# Side-chain variants of a minibinder against peptide deformylase

The target is peptide deformylase from Alkalilimnicola ehrlichii.

Target sequence: MAILDILVYPDPRLREVAAPVAQVDDDIRRLADDMLETMYDAQGIGLAATQVGVNQRVVVMDLAEEGARQPLVLINPEILDREGAATGQEGCLSIPGFYEDVERAERIRFRALDREGRPWEQEAEGLMAVCVQHEIDHLDGKLFVDYLSELKRKRIRRKLEKLVRQGRVNVGGQTGRA

Starting binder sequence: MDYERIAKEEYYIFRRLYRRLKNHPDPEIRRLARKAYFFMKRVYFAYKNGGQVVLSEKTIEKFERDVEILEKQ

Backbone model:
Amino acid sequence: MAILDILVYPDPRLREVAAPVAQVDDDIRRLADDMLETMYDAQGIGLAATQVGVNQRVVVMDLAEEGARQPLVLINPEILDREGAATGQEGCLSIPGFYEDVERAERIRFRALDREGRPWEQEAEGLMAVCVQHEIDHLDGKLFVDYLSELKRKRIRRKLEKLVRQGRVNVGGQTGRA
Amino acid sequence: MDYERIAKEEYYIFRRLYRRLKNHPDPEIRRLARKAYFFMKRVYFAYKNGGQVVLSEKTIEKFERDVEILEKQ
Repeated sequence: MAILDILVYPDPRLREVAAPVAQVDDDIRRLADDMLETMYDAQGIGLAATQVGVNQRVVVMDLAEEGARQPLVLINPEILDREGAATGQEGCLSIPGFYEDVERAERIRFRALDREGRPWEQEAEGLMAVCVQHEIDHLDGKLFVDYLSELKRKRIRRKLEKLVRQGRVNVGGQTGRA
Repeated sequence: MDYERIAKEEYYIFRRLYRRLKNHPDPEIRRLARKAYFFMKRVYFAYKNGGQVVLSEKTIEKFERDVEILEKQ
């Protein structure tokens, strides 16, 4: 398994729209495993393939709500229903060190394929609902800063561009360069 | 809501509760104390290290109720 490079905002590759996975094969499973290792190394709870420069609709997550690792692989994830609204705080491995309040649907129903290509569907709220919406946005070239005021988004962008130029970006347990 | 300050406060509260309750005779109390502590530990250290955080008001409210339950033990 390999540690992949995580792209840092405003890298334009973060704006690419990921293509559907046609078949869940060993290459997709290897990608998912590499993404999980990368996510854990960076101290993340979710990671989308777009964030590592791969334009395939693969998301990995581990909410760790049970006190031990519980990895999830979402392939071709899709939100079927959205209900309500709730505000929470979000951070992102591609926007390191910035945390902002974001409004998301309070409850969702979503579907995905697992790492064996089997379909599954779940209702979610709370942490799961926010994380699924966040990671699917990445697959559509969307970042959580897109929900912020223009002023705040520009401030974050300027700060990150400066840190990247100075070589001072730290994405979890390793120094990242965009 | 000041999520980072709350996460720090909750981490220290749950650390104290976990240390006291990890050998509690009731397995459901042990499970709740462990689950809450390790979740808040991850969140607090994610803030400190620039990692990924996702929190909601409902998540915070749940942990506040968990504190009430565990403090009575």

All structures and binding changes described here are computational predictions, not measurements.

## The binder strand and its flanking helices

The first variant swaps V to F at position 53 and L to F at position 55. Relative to the starting design, the initial baseline, it is predicted to bind far worse. Both residues lie in the binder's short strand, where V53 pairs its backbone with target G91 and rests against target Y99, while L55 pairs with target Q89. The variant has no reliable modelled placement. The larger rings may obstruct strand pairing, and neither is kept.

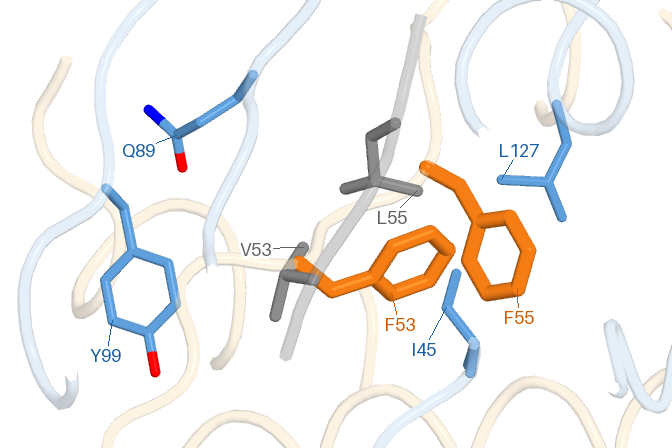
V to F at positions 53 and 55, overlaid on the earlier pose, with old side chains in gray, new ones in orange and target I45, Q89, Y99 and L127 in blue. These views use one predicted model apiece and draw its polar contacts as dashes; a bond that most other predictions lack is treated as absent in the text.

When Y to F at position 47 and V to F at position 54 are included, the binder is expected to outbind the baseline. In helix 2, losing the hydroxyl at 47 removes a hydrogen bond to target Q89, but the ring stays against target Y99. On the strand, V54 touches target I45, L127 and V130, and F54 extends that reach to E90, C131 and H134. Fuller occupation of this largely nonpolar pocket is a plausible cause, although the swaps are not tested separately. Both enter the baseline.

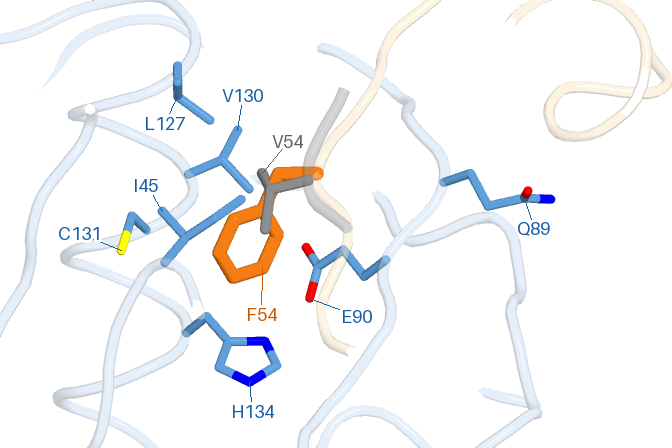
V to F at position 54, among target I45, Q89, E90, L127, V130, C131 and H134.

Following T to M at position 59, predicted affinity increases over the baseline. T59, in helix 3, has no persistent partner, whereas the longer, nonpolar methionine reaches target G126 and L127, probably extending the hydrophobic contact around binder F54. Binder E57 also gains a backbone hydrogen bond with target T87, while binder R42 and N49 give up some contacts. M59 is carried forward.

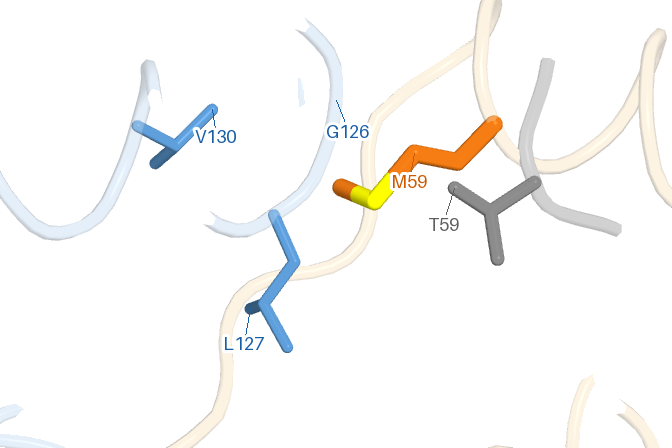
T to M at position 59, beside target G126, L127 and V130.

The variant with F to Y at position 47 and K to L at position 58 is a far weaker predicted hit than the baseline. Beforehand, F47 lies against target Q89 and Y99, and K58 in helix 3 meets target E106. Afterwards, no dependable complex emerges. Since the starting design docks with Y47, suspicion falls on placing leucine beside an acidic residue, but this remains an inference. Both swaps are dropped.

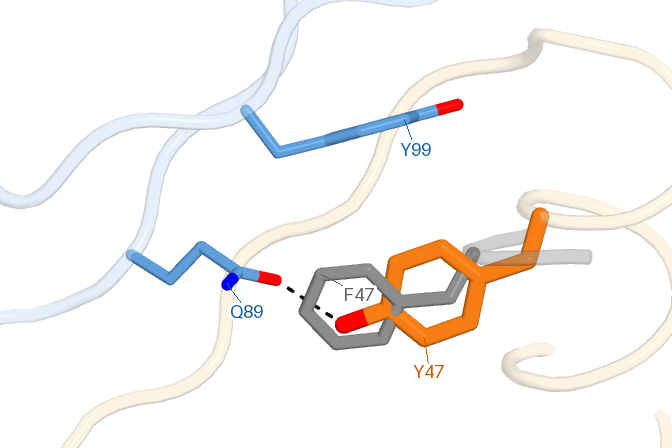
F to Y at position 47, beside target Q89 and Y99.

With R to K at position 31 and F to I at position 54, the binder is modelled to grip the target far less well. In helix 2, R31 forms a salt bridge with target E66, which K31 only grazes. I54 retains target I45, L127, V130 and C131 but falls short of E90 and H134. An underfilled pocket, the lost charge pair or both could be responsible, and the baseline stands.

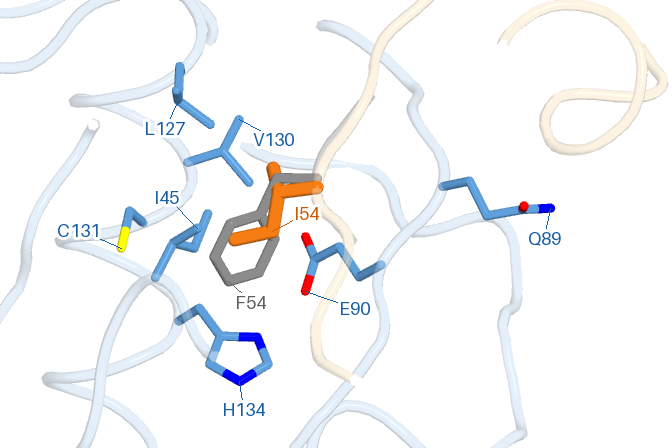
F to I at position 54, among target I45, Q89, E90, L127, V130, C131 and H134.

## Helix 2 and the target's acidic loop

Relative to the baseline, a variant with F to Y at position 38 and A to G at position 46 is predicted to bind better. F38 touches target G67, and Y38 covers the neighbouring E66 as well. G46 preserves the backbone hydrogen bond that alanine makes to target Y99, and binder M59 now reaches target V130. These modest changes do not reveal which swap matters. Both are carried forward.

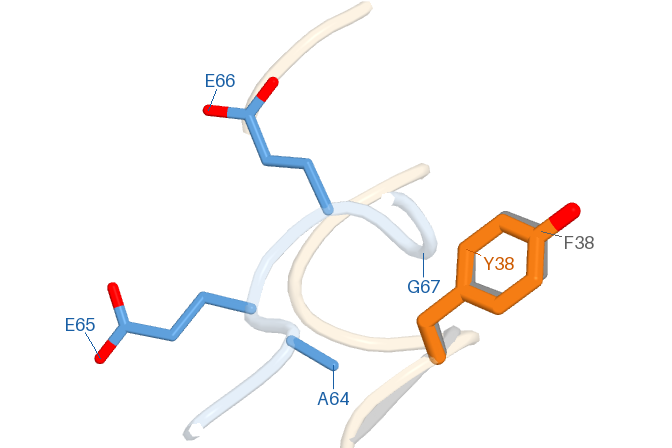
F to Y at position 38, alongside target A64, E65, E66 and G67.

## The strand and the pocket beside it

When F to W at position 54 and E to G at position 57 are included, the binder is expected to underperform the baseline by a wide margin. F54 occupies the pocket, and E57 in helix 3 lies against target T87 and pairs with its backbone. The variant cannot be placed with confidence. Tryptophan may be too large, or glycine may loosen the helix, and neither is retained.

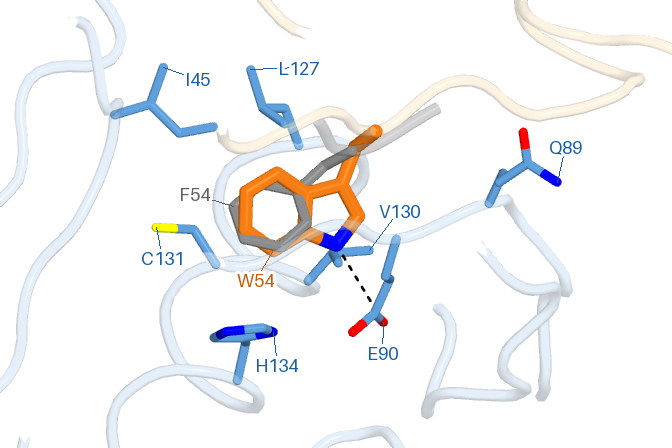
F to W at position 54, with target I45, Q89, E90, L127, V130, C131 and H134.

Following F to Q at position 54 alone, computed affinity falls sharply from the baseline. The ring's contacts, from target I45 to H134, give way to an uncertain binding arrangement. This swap isolates the importance of position 54: a flexible, polar amide is presumably a poor substitute for a phenyl ring among nonpolar side chains. F54 stays.

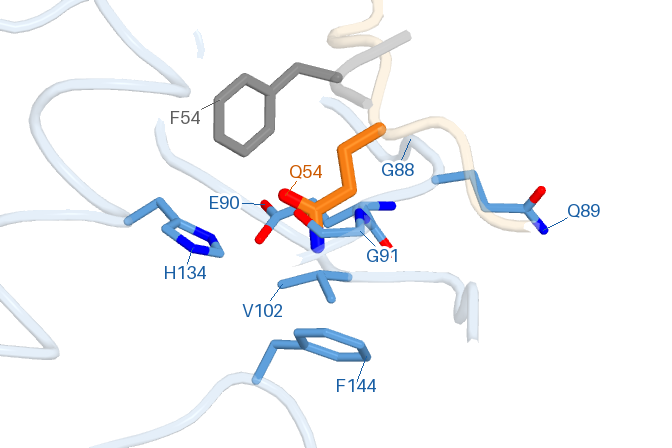
F to Q at position 54, overlaid on the earlier pose, with target G88, Q89, E90, G91, V102, H134 and F144.

The variant with V to F at position 53 and K to R at position 58 is a much weaker predicted hit than the baseline. V53 normally contacts target G91 and Y99, while K58 touches target A86 and forms a salt bridge with E106. No trustworthy contacts can be assigned after the swaps. Arginine preserves the charge, and both variants containing F53 lack a defined placement, which suggests, without proving, that the ring is the problem. The baseline is unchanged.

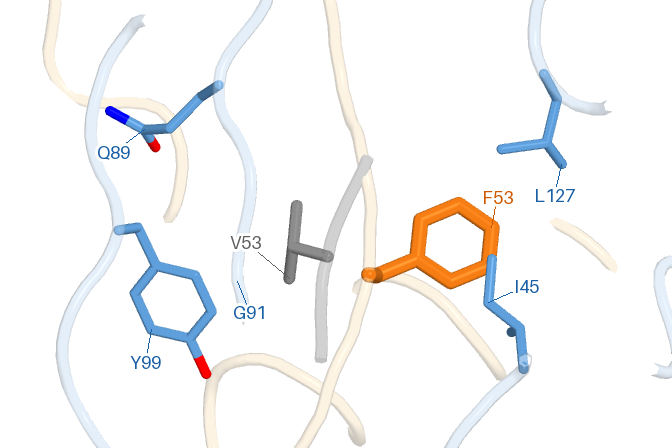
V to F at position 53, near target I45, Q89, G91, Y99 and L127.

## Helix and loop contacts around the strand

With Y to R at position 38 and R to Y at position 42, the binder's modelled grip on the target weakens. R38 hydrogen-bonds to the backbone of target G67 but lacks the tyrosine's contact with E66. Further along helix 2, R42 donates hydrogen bonds to the backbone of target G44, D62 and L63, whereas Y42 keeps only the packing against I45. A phenol cannot bridge several carbonyls as a guanidinium group can, which may explain the decline. Neither swap is kept.

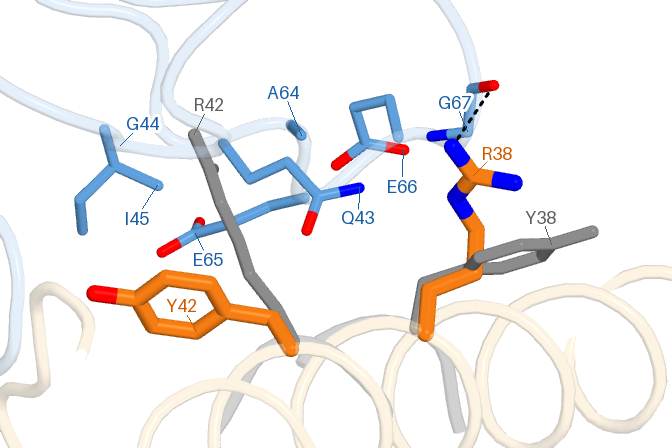
Y to R at position 38 and R to Y at position 42, with target Q43 to I45 and A64 to G67.

Relative to the baseline, a variant with S to Y at position 56 and M to L at position 59 is predicted to bind worse. On the strand, S56 only brushes target T87 and G88, while Y56 spreads over A86 to G88, R104 and V130 and hydrogen-bonds to E90. The branched L59, however, largely loses methionine's hold on target G126, L127 and V130. The added contacts may fail to offset that loss, or tyrosine may itself displace helix 3. S56 and M59 remain.

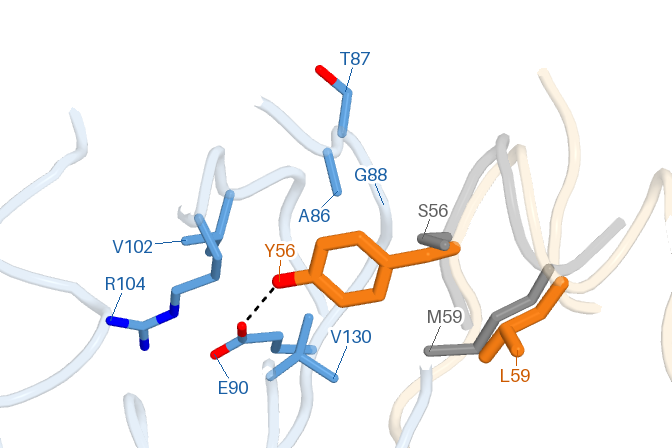
S to Y at position 56 and M to L at position 59, with target A86, T87, G88, E90, V102, R104 and V130.

When N to K at position 49 and G to N at position 50 are included, the binder is expected to underperform the baseline. At the end of helix 2, N49 scarcely meets target Q43, whereas K49 lies against it and makes backbone hydrogen bonds with target G172 and G173. In the following loop, N50 trades glycine's backbone bond with target G97 for bonds to N170 and G172. Binder E57 meanwhile loses target T87, so engaging the target's C-terminal tail may come at the expense of the main site. Both swaps are discarded.

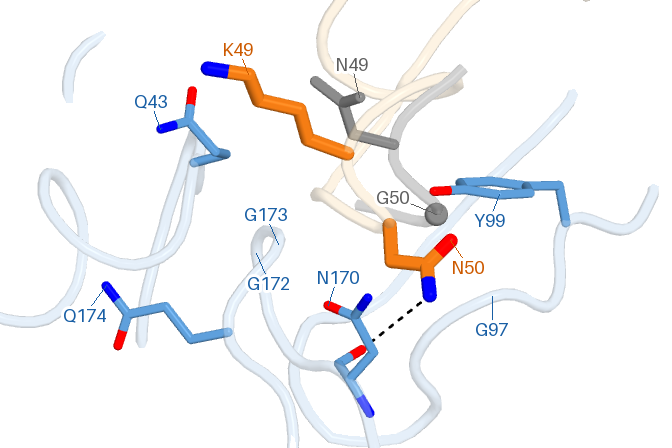
N to K at position 49 and G to N at position 50, with target Q43, G97, Y99, N170 and G172 to Q174.

## The face around target Q89 and Y99

Following F to W at position 47 and L to S at position 55, predicted affinity drops far below the baseline. F47 sits against target Q89 and Y99, and L55 pairs with the Q89 backbone, but the variant settles into no credible position. The indole could crowd this surface, and serine could support the strand less well than leucine. Their effects cannot be separated, and neither is adopted.

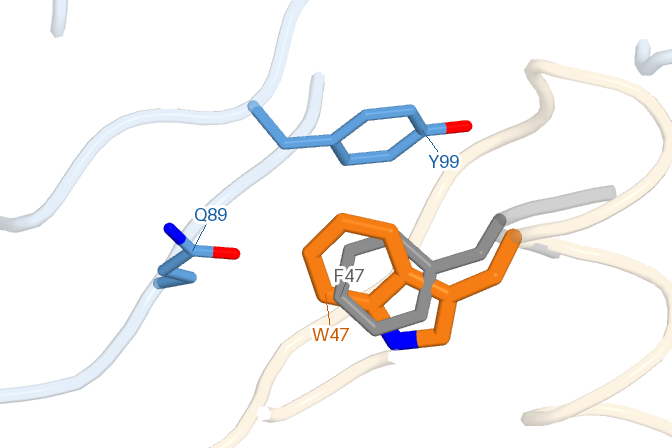
F to W at position 47, beside target Q89 and Y99.

The variant with V to Q at position 53 is a far weaker computed hit than the baseline. Q53 keeps both the backbone bond with target G91 and the contact with Y99, so its own contacts do not explain the result. Further away, binder Y3 loses target G88 and binder E57 loses target T87. The compact, β-branched valine may hold the strand in a shape that supports those contacts. V53 is retained.

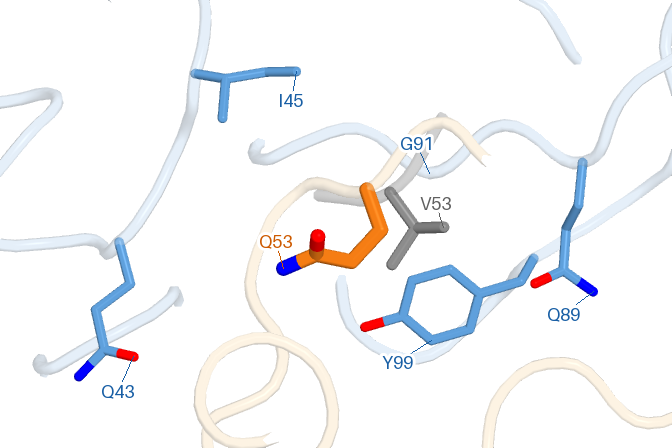
V to Q at position 53, near target Q43, I45, Q89, G91 and Y99.

## The interface rim and the binder loop

With Y to F at position 38 and S to T at position 56, the binder is predicted to grip the target about as well as the baseline. F38 covers target E66 and G67 as tyrosine does, and T56 sits more firmly than serine against target T87 and G88. Binder K58 and M59 lose target A86 and V130, respectively. The hydroxyl at 38 appears dispensable here, although opposing effects could cancel. The baseline stays as it is.

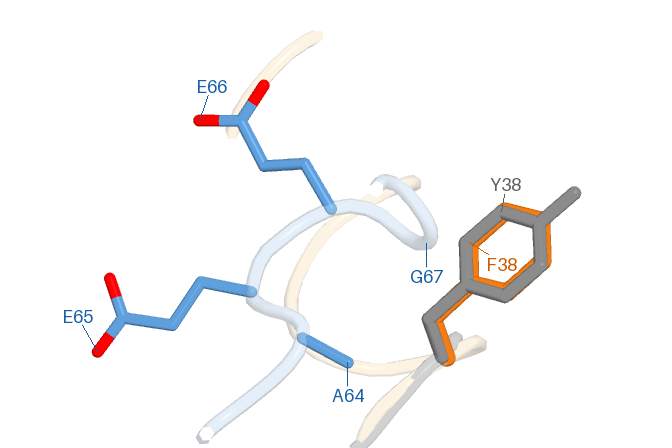
Y to F at position 38, alongside target A64, E65, E66 and G67.

Relative to the baseline, a variant with G to Y at position 50 is predicted to bind far worse. Y50 touches target G97 but loses glycine's backbone hydrogen bond to it, and binder E57, K58 and M59 each shed some packing. Since N50 also loses that bond, the loop probably relies on a conformation most accessible to glycine. G50 is kept.

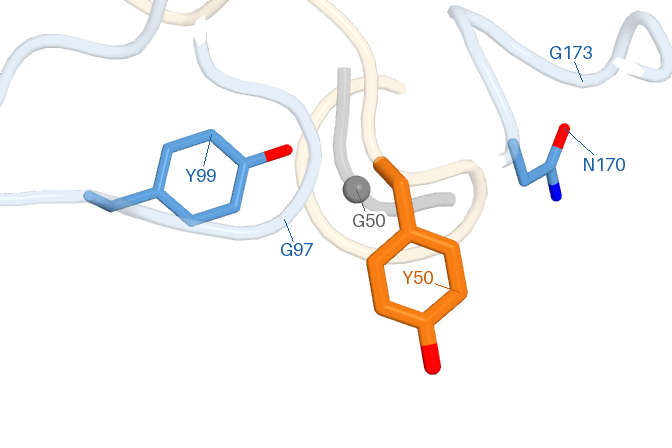
G to Y at position 50, near target G97, Y99, N170 and G173.

## The whole interface

The best design overall differs from the start by Y38, G46, F47, F54 and M59. It is predicted to bind far better, with a confidently modelled interface.

Final binder sequence: MDYERIAKEEYYIFRRLYRRLKNHPDPEIRRLARKAYYFMKRVYFGFKNGGQVFLSEKMIEKFERDVEILEKQ

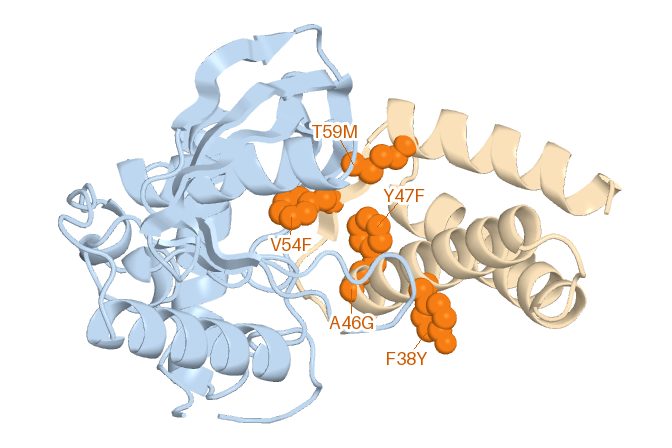
The final complex, with the target in pale blue, the binder in pale orange and side chains that differ from the start as orange spheres.

The predictions favor a binder whose backbone at positions 53, 55 and 57 pairs with target G91, Q89 and T87. Single swaps give the clearest support for glycine at 50 in the preceding loop, compact valine at 53, phenylalanine at 54 in the pocket lined by target I45, L127, V130, C131 and H134, and long, nonpolar methionine at 59 against target G126 and L127. Binder Q52, never varied, adds hydrogen bonds to target I45, G46 and E135.

With less certainty, paired swaps favor arginine at 42 for the target's backbone carbonyls, phenylalanine at 47 against target Y99, and lysine at 58 beside target E106. Either phenylalanine or tyrosine appears to suit position 38. The predictions disfavor glutamine at 53 or 54 and tyrosine at 50, and probably also a large ring at 53, a smaller or larger residue at 54, and peripheral contacts gained at the cost of backbone pairing.